Interviewer: The target is a bacterial metal-dependent phosphohydrolase.

Its sequence: MCLYLCALLLSTLALSSSSGIQKAHDTLSTLLKNRNTDMQHYIDQAAAFAREQKTVSSGHDWWHTYRVWQMAKKIHEHEGGNILVIELAALLHGIDNHKFHNGDLLVGAKTAQAFLESIHVPKDIIESVYDIVATCSFKGAADTSEMKTLEGNIVQDADRLDAMGAMGIARTFAYAGYKNHAMYDPEKPYKQHASFEEYSKNDGSAINHFYEKLLVLKDRLNTKTARAIAEKRHAYMEEFLEQFYGEWEATR

The starting nanobody: QVQLVESGGGLVQAGDSLTLSCAASGRKFSTRGMGWFRQHPGKEREFVASISGGRGITYYADSVKGRFTISRDDVKNMVYLQMNSLKPEDTAVYYCAASRYPRLLVVAAYYNYWGQGTQVTVSS

Backbone model:
Amino acid sequence: MCLYLCALLLSTLALSSSSGIQKAHDTLSTLLKNRNTDMQHYIDQAAAFAREQKTVSSGHDWWHTYRVWQMAKKIHEHEGGNILVIELAALLHGIDNHKFHNGDLLVGAKTAQAFLESIHVPKDIIESVYDIVATCSFKGAADTSEMKTLEGNIVQDADRLDAMGAMGIARTFAYAGYKNHAMYDPEKPYKQHASFEEYSKNDGSAINHFYEKLLVLKDRLNTKTARAIAEKRHAYMEEFLEQFYGEWEATR
Amino acid sequence: QVQLVESGGGLVQAGDSLTLSCAASGRKFSTRGMGWFRQHPGKEREFVASISGGRGITYYADSVKGRFTISRDDVKNMVYLQMNSLKPEDTAVYYCAASRYPRLLVVAAYYNYWGQGTQVTVSS
């Protein structure tokens, strides 16, 4: 039940005197405090669940989820939205162990739903989180679905920001090492691919990945707050490239 | 701030040679990747040639490979495009471009500074 409806009913019952006004205020404060405690309990359990589901590898570890969660909270402070939906969706957006599956893009969303049901999260919150997690899975696979809510936009922005700045740089080189890709080849320019076969044969160097993806992310953020952060992270990546090339050429 | 000024364009006959020049102003010329692009009437700019800063590594579009040569003079802050065996298809406005980075680049969006262009017309 919405605390706002309860607060409205209590206010209408209590407004006959200054003593009644104080009692209505005290009752509302207690109800809000209890709701905040319940919310924090849900969040603590979701964090524990997400941490248990993660392995340390491929840039999708618990610490990626942690950073996305903290960033989503920061964006919320300026953009609004339902904080419980945002925190739960951020914590659960990456629990999908089936990125190697060929067919069920909803496994992550279904797992998140089952977990939230098991800890008795209200149904409307579960539905909102399900939609966000499902949409994140589709965008990872096909980039075809548009996020429908402010909360979803906030979570998506937080996730995209983790691919930018120092974190984006570190994750790109970690992935390149895992795939046995070169750091950089000065004789091979980045070029756009004409076909899937050309894309498959590209050298895939870590530095070329900056031009394929990382340097274009700042234009894909949804919220004003995320865009402002992205500008700074983008500028940092440009400074990194300048320094990297300087060291490569022995001019720094 | 970097300013680029192209020169050397003009009207020539098929089979002729022509040299384009680009004078660059500003600091750090030797550390900038430089490129030539061209724009045919009604079309988007297309890549022609690139030369890296530092080592001067070159890269060419397939359509000009073997006929065009990009070079640079870091003392004079000049970039050149030697165009041999010109064809009517080479008719375009040619643009000099500079990157803040020394690497080879072939995508126009990653070049930070542009000249105003010089017309090259190759008649049959």

Designer: All structures and binding changes here are computed predictions, not measurements.

Interviewer: Numbering each chain sequentially, what's the binding verdict on alanine in place of the nanobody's Leu104, in CDR3?

Designer: Unfavorable: much weaker predicted binding. Leucine rests against the target's Glu187 and Pro189. Alanine may be too short to do so, but the variant cannot be placed reliably, so its contacts are unknown.

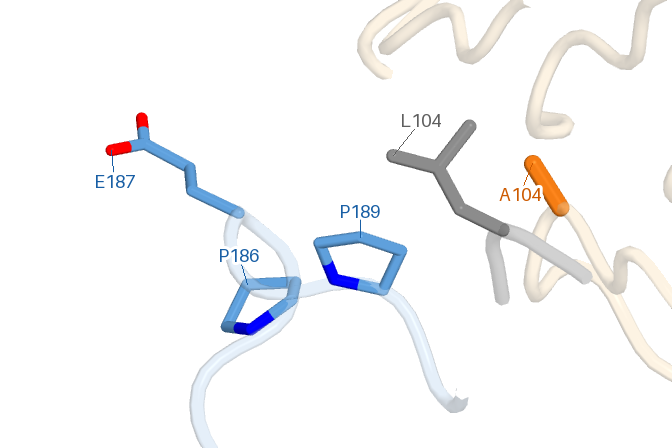
Alanine (orange) replaces Leu104 (gray), with target residues Pro186, Glu187 and Pro189 in blue. Each close-up shows one of several predicted models, with close polar atoms joined by dashes; only those that persist from model to model count as bonds in the text.

Interviewer: Does isoleucine in place of Val107, in CDR3, improve binding?

Designer: Yes, a predicted improvement. Both side chains meet the target's Tyr190 and Gln192, and isoleucine's extra carbon probably fills that space better. This variant becomes the parent sequence.

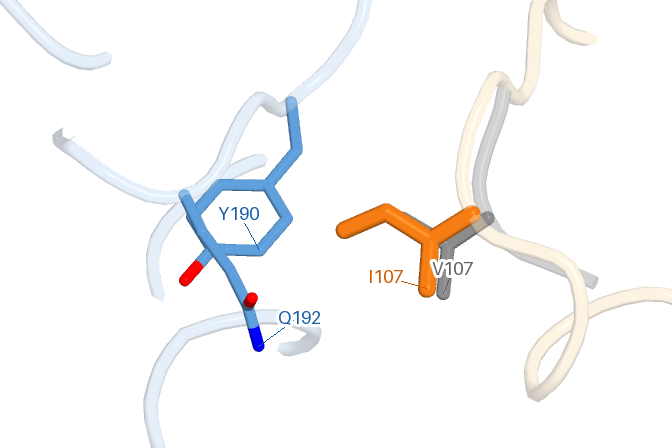
Isoleucine replaces Val107, beside target residues Tyr190 and Gln192.

Interviewer: How would you classify binding with leucine in place of CDR3's Val106?

Designer: Decreased, in the prediction. Leucine keeps valine's contact with the target's Pro189, but the binder's Leu104 loses touch with target Glu187. The longer side chain may nudge the loop aside. Valine stays.

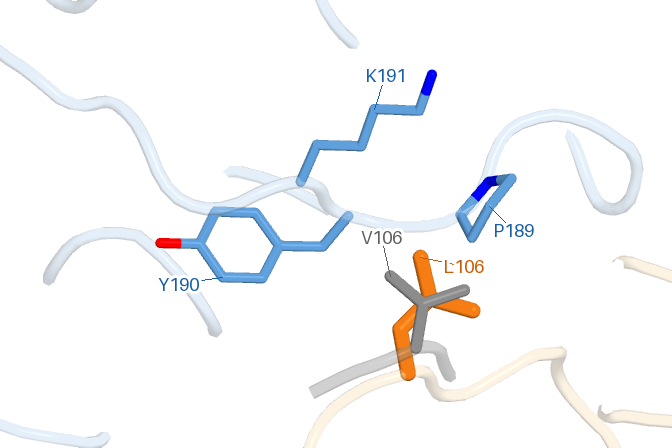
Leucine replaces Val106, shown with target residues Pro189, Tyr190 and Lys191.

Interviewer: Briefly, what about phenylalanine in place of CDR3's Tyr110?

Designer: It improves modelled binding. The ring still lies against the target's Tyr211, although removing the hydroxyl ends a hydrogen bond to that residue's backbone. Perhaps burying the polar group costs more than the bond repays. Phe110 joins Ile107 in the parent sequence.

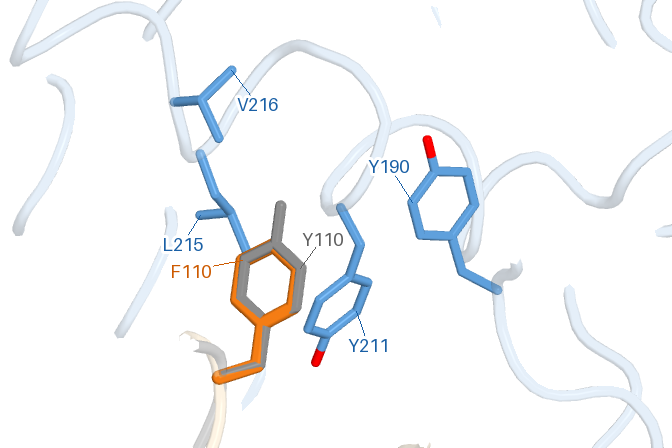
Phenylalanine replaces Tyr110, with target residues Tyr190, Tyr211, Leu215 and Val216.

Interviewer: What's the verdict on histidine in place of Tyr59, in CDR2?

Designer: Unfavorable: weaker expected binding. Tyrosine leans on the target's Pro189 and hydrogen-bonds to its Lys191. The shorter histidine touches both without making the bond, which may explain the decline. Tyrosine is kept.

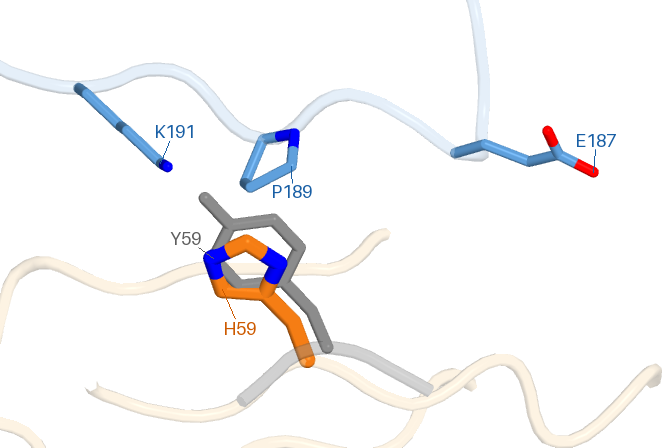
Histidine replaces Tyr59, near target residues Glu187, Pro189 and Lys191.

Interviewer: In the current parent sequence, is alanine in place of Leu104 an improvement?

Designer: No, a large predicted regression. Again no dependable binding arrangement emerges, suggesting that leucine's hold on the target's Glu187 and Pro189 helps seat CDR3.

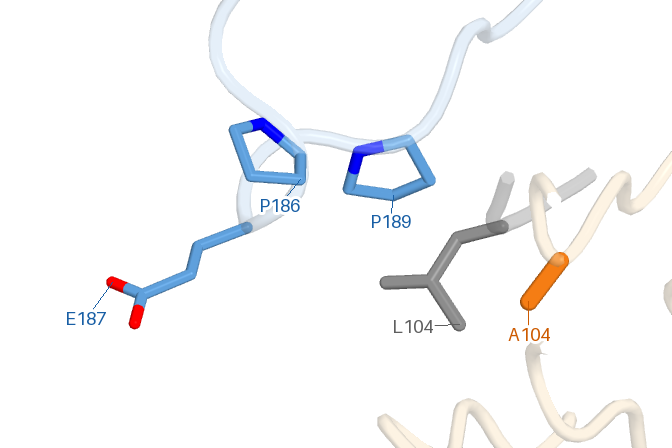
Alanine replaces Leu104, shown with target residues Pro186, Glu187 and Pro189.

Interviewer: Is binding increased, decreased or unchanged with methionine in place of CDR3's Pro102?

Designer: Essentially unchanged, as computed. Methionine keeps proline's contact with the target's Tyr245 and also reaches its Glu249, but the binder's Tyr101 loses a hydrogen bond to the backbone of target Glu238. Gains and losses may cancel, and proline stays.

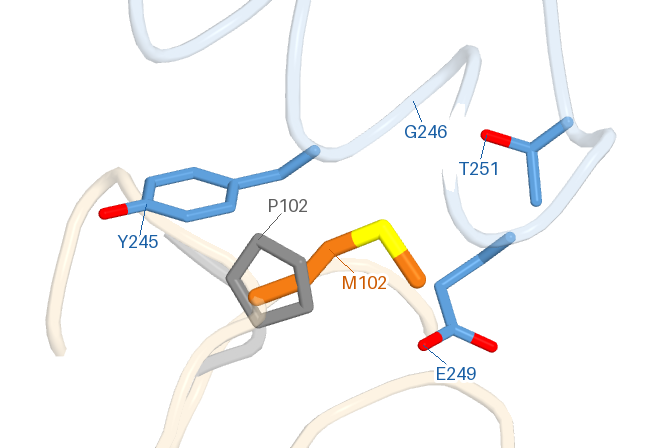
Methionine replaces Pro102, beside target residues Tyr245 and Glu249.

Interviewer: In short, what does serine in place of CDR3's Leu105 do?

Designer: It severely impairs predicted binding. Leucine presses on the target's Tyr211, whereas small, polar serine only grazes its Pro189 and Tyr190. Nearby binder residues gain contacts, including a backbone hydrogen bond from Leu104 to target Tyr190, but these apparently cannot replace leucine's hydrophobic fit.

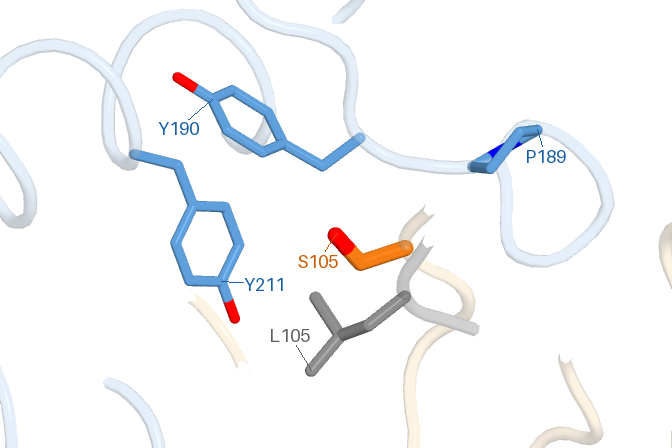
Serine replaces Leu105, with target residues Pro189, Tyr190 and Tyr211.

Interviewer: Your verdict on isoleucine in place of Tyr101, also in CDR3?

Designer: Unfavorable: weaker modelled binding. Tyrosine spans Leu241, Glu242 and Tyr245 on a target helix and bonds to the backbone of its Glu238. Isoleucine retains only Glu242 and Tyr245, presumably lacking the reach. The binder's Arg100 also loses its salt bridge to Glu238.

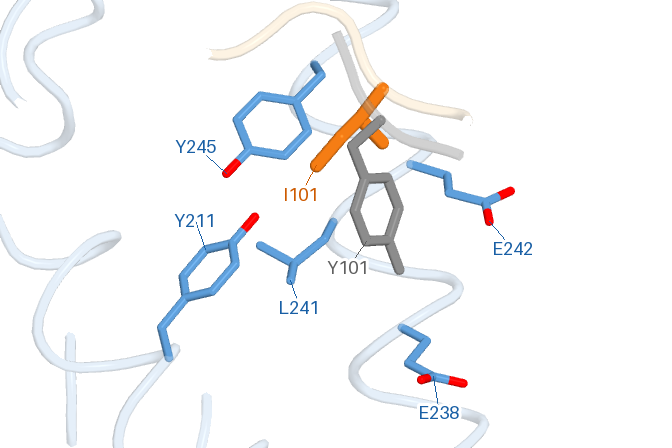
Isoleucine replaces Tyr101, facing target residues Glu238, Leu241, Glu242 and Tyr245.

Interviewer: Does leucine in place of Tyr101 improve on the parent sequence?

Designer: No, a computed regression. Leucine likewise gives up the target's Leu241 and the hydrogen bond, and this time the binder's Arg100 loses its bridge to target Glu242. Neither branching pattern seems able to stand in for tyrosine's ring and hydroxyl.

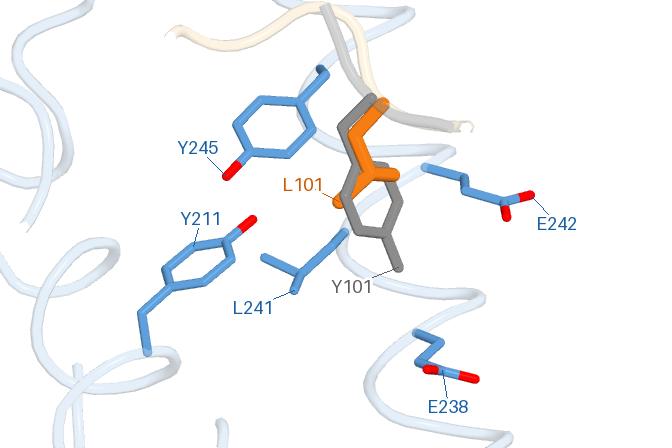
Leucine replaces Tyr101, facing target residues Glu238, Leu241, Glu242 and Tyr245.

Interviewer: How do you classify asparagine in place of Arg55, in CDR2?

Designer: Predicted binding is decreased. Arginine forms a salt bridge with the target's Glu249, while asparagine merely brushes that residue and target Pro186. Reaching and pairing with this carboxylate probably takes both length and positive charge.

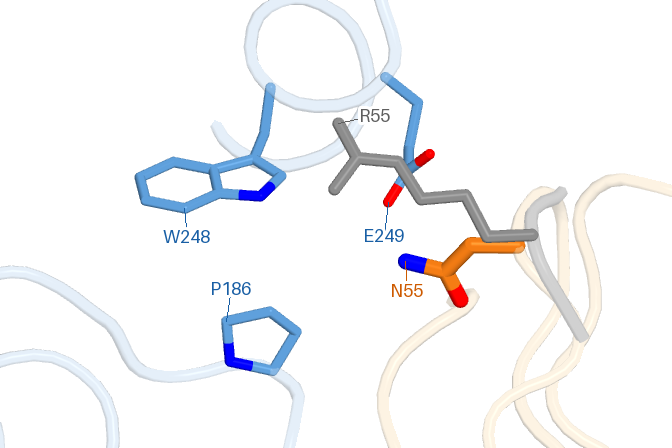
Asparagine replaces Arg55, with target residues Pro186, Trp248 and Glu249.

Interviewer: Briefly: isoleucine in place of the binder's Leu105?

Designer: It sharply impairs expected binding. The contact with the target's Tyr211 disappears, and isoleucine finds no consistent partner. Since it is about as hydrophobic as leucine, this variant and the serine one together suggest that leucine's shape matters.

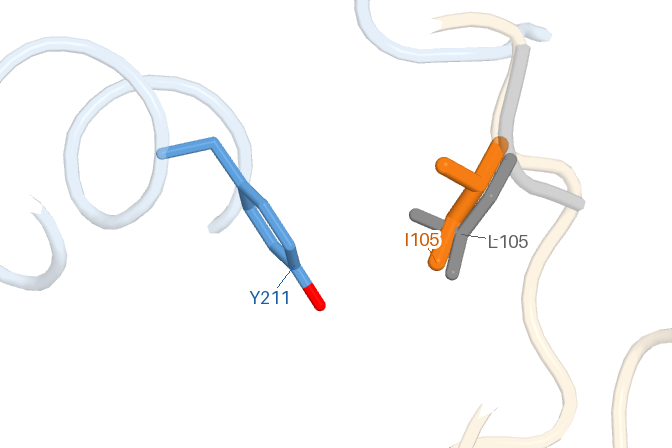
Isoleucine replaces Leu105, shown with target residue Tyr211.

Interviewer: What's the verdict on serine in place of CDR3's Arg100?

Designer: Unfavorable: binding is predicted to weaken. Arginine pairs with the target's Glu238 and Glu242, whereas short, neutral serine makes no lasting contact. That acidic stretch of helix appears to prefer a positive partner.

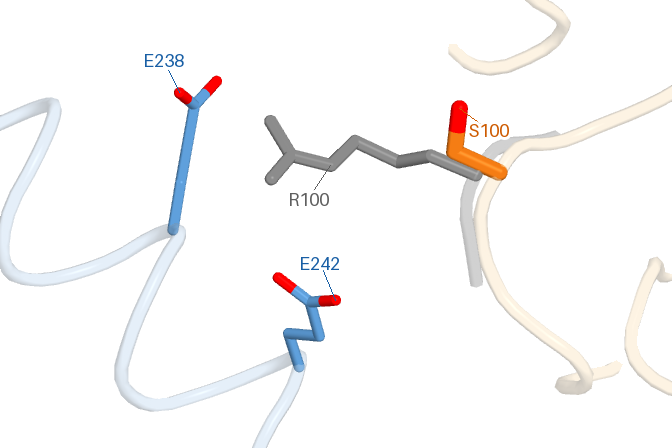
Serine replaces Arg100, with target residues Glu238 and Glu242.

Interviewer: Is alanine in place of the binder's Val106 an improvement?

Designer: No, a large modelled regression. Alanine leaves the target's Pro189, instead touching its Lys191 and forming a backbone hydrogen bond with its Tyr190. As with leucine here, the binder's Leu104 loses target Glu187. Valine's intermediate size may hold the loop best.

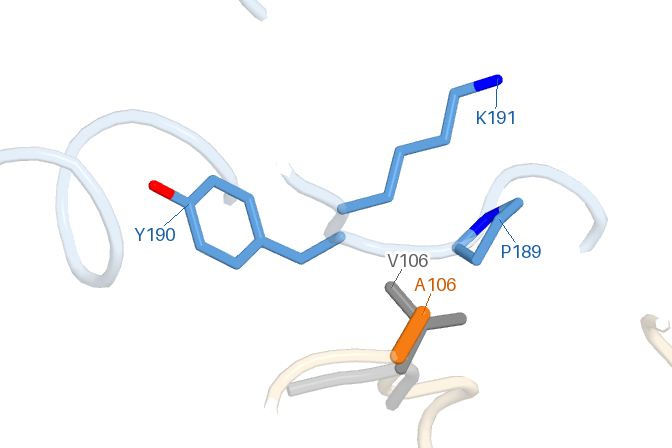
Alanine replaces Val106, near target residues Pro189, Tyr190 and Lys191.

Interviewer: How would you classify serine in place of the binder's Tyr101?

Designer: Computed binding is greatly decreased. Of tyrosine's target partners only Tyr245 remains, and the binder's Arg100 loses its bridges to target Glu238 and Glu242. Every substitution tried here disturbs Arg100, so tyrosine probably positions its neighbor as well as covering the helix.

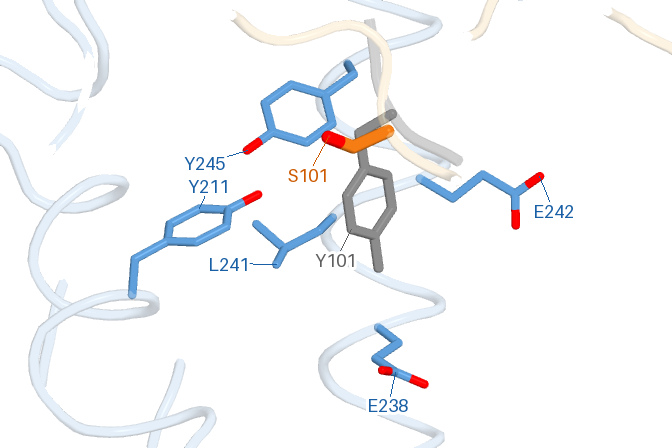
Serine replaces Tyr101, facing target residues Glu238, Leu241, Glu242 and Tyr245.

Interviewer: Which design comes out best?

Designer: The one with isoleucine in place of Val107 and phenylalanine in place of Tyr110. It is predicted to bind far better than the starting nanobody, with moderate confidence in the modelled interface.

Its sequence: QVQLVESGGGLVQAGDSLTLSCAASGRKFSTRGMGWFRQHPGKEREFVASISGGRGITYYADSVKGRFTISRDDVKNMVYLQMNSLKPEDTAVYYCAASRYPRLLVIAAFYNYWGQGTQVTVSS

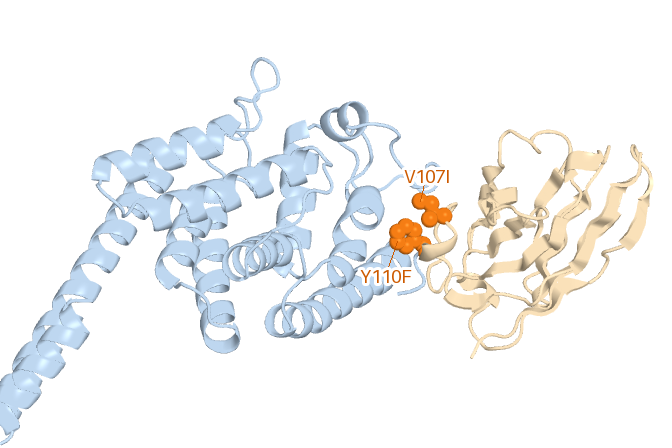
The final complex shows the target in pale blue, the binder in pale orange, and the Ile107 and Phe110 side chains as orange spheres.

Interviewer: What does this target want from a binder?

Designer: The predictions favor a closely fitted, largely hydrophobic CDR3. Along the target's loop, that means Leu104 and Val106 against target Pro189, and Ile107 against target Tyr190 and Gln192. On its helices, Leu105 and Phe110 meet target Tyr211, while Tyr101 covers target Leu241, Glu242 and Tyr245.

They also favor long, positive side chains opposite the target's glutamates, Arg100 for Glu238 and Glu242 and Arg55 for Glu249, plus Tyr59's hydrogen bond to target Lys191. The binder's Ile57 and Arg103 also sit in the interface, but no variant tests them.

The predictions argue against shrinking Tyr101, Leu104, Leu105 or Val106, removing the charge at 55 or 100, and treating similar hydrophobic side chains as interchangeable.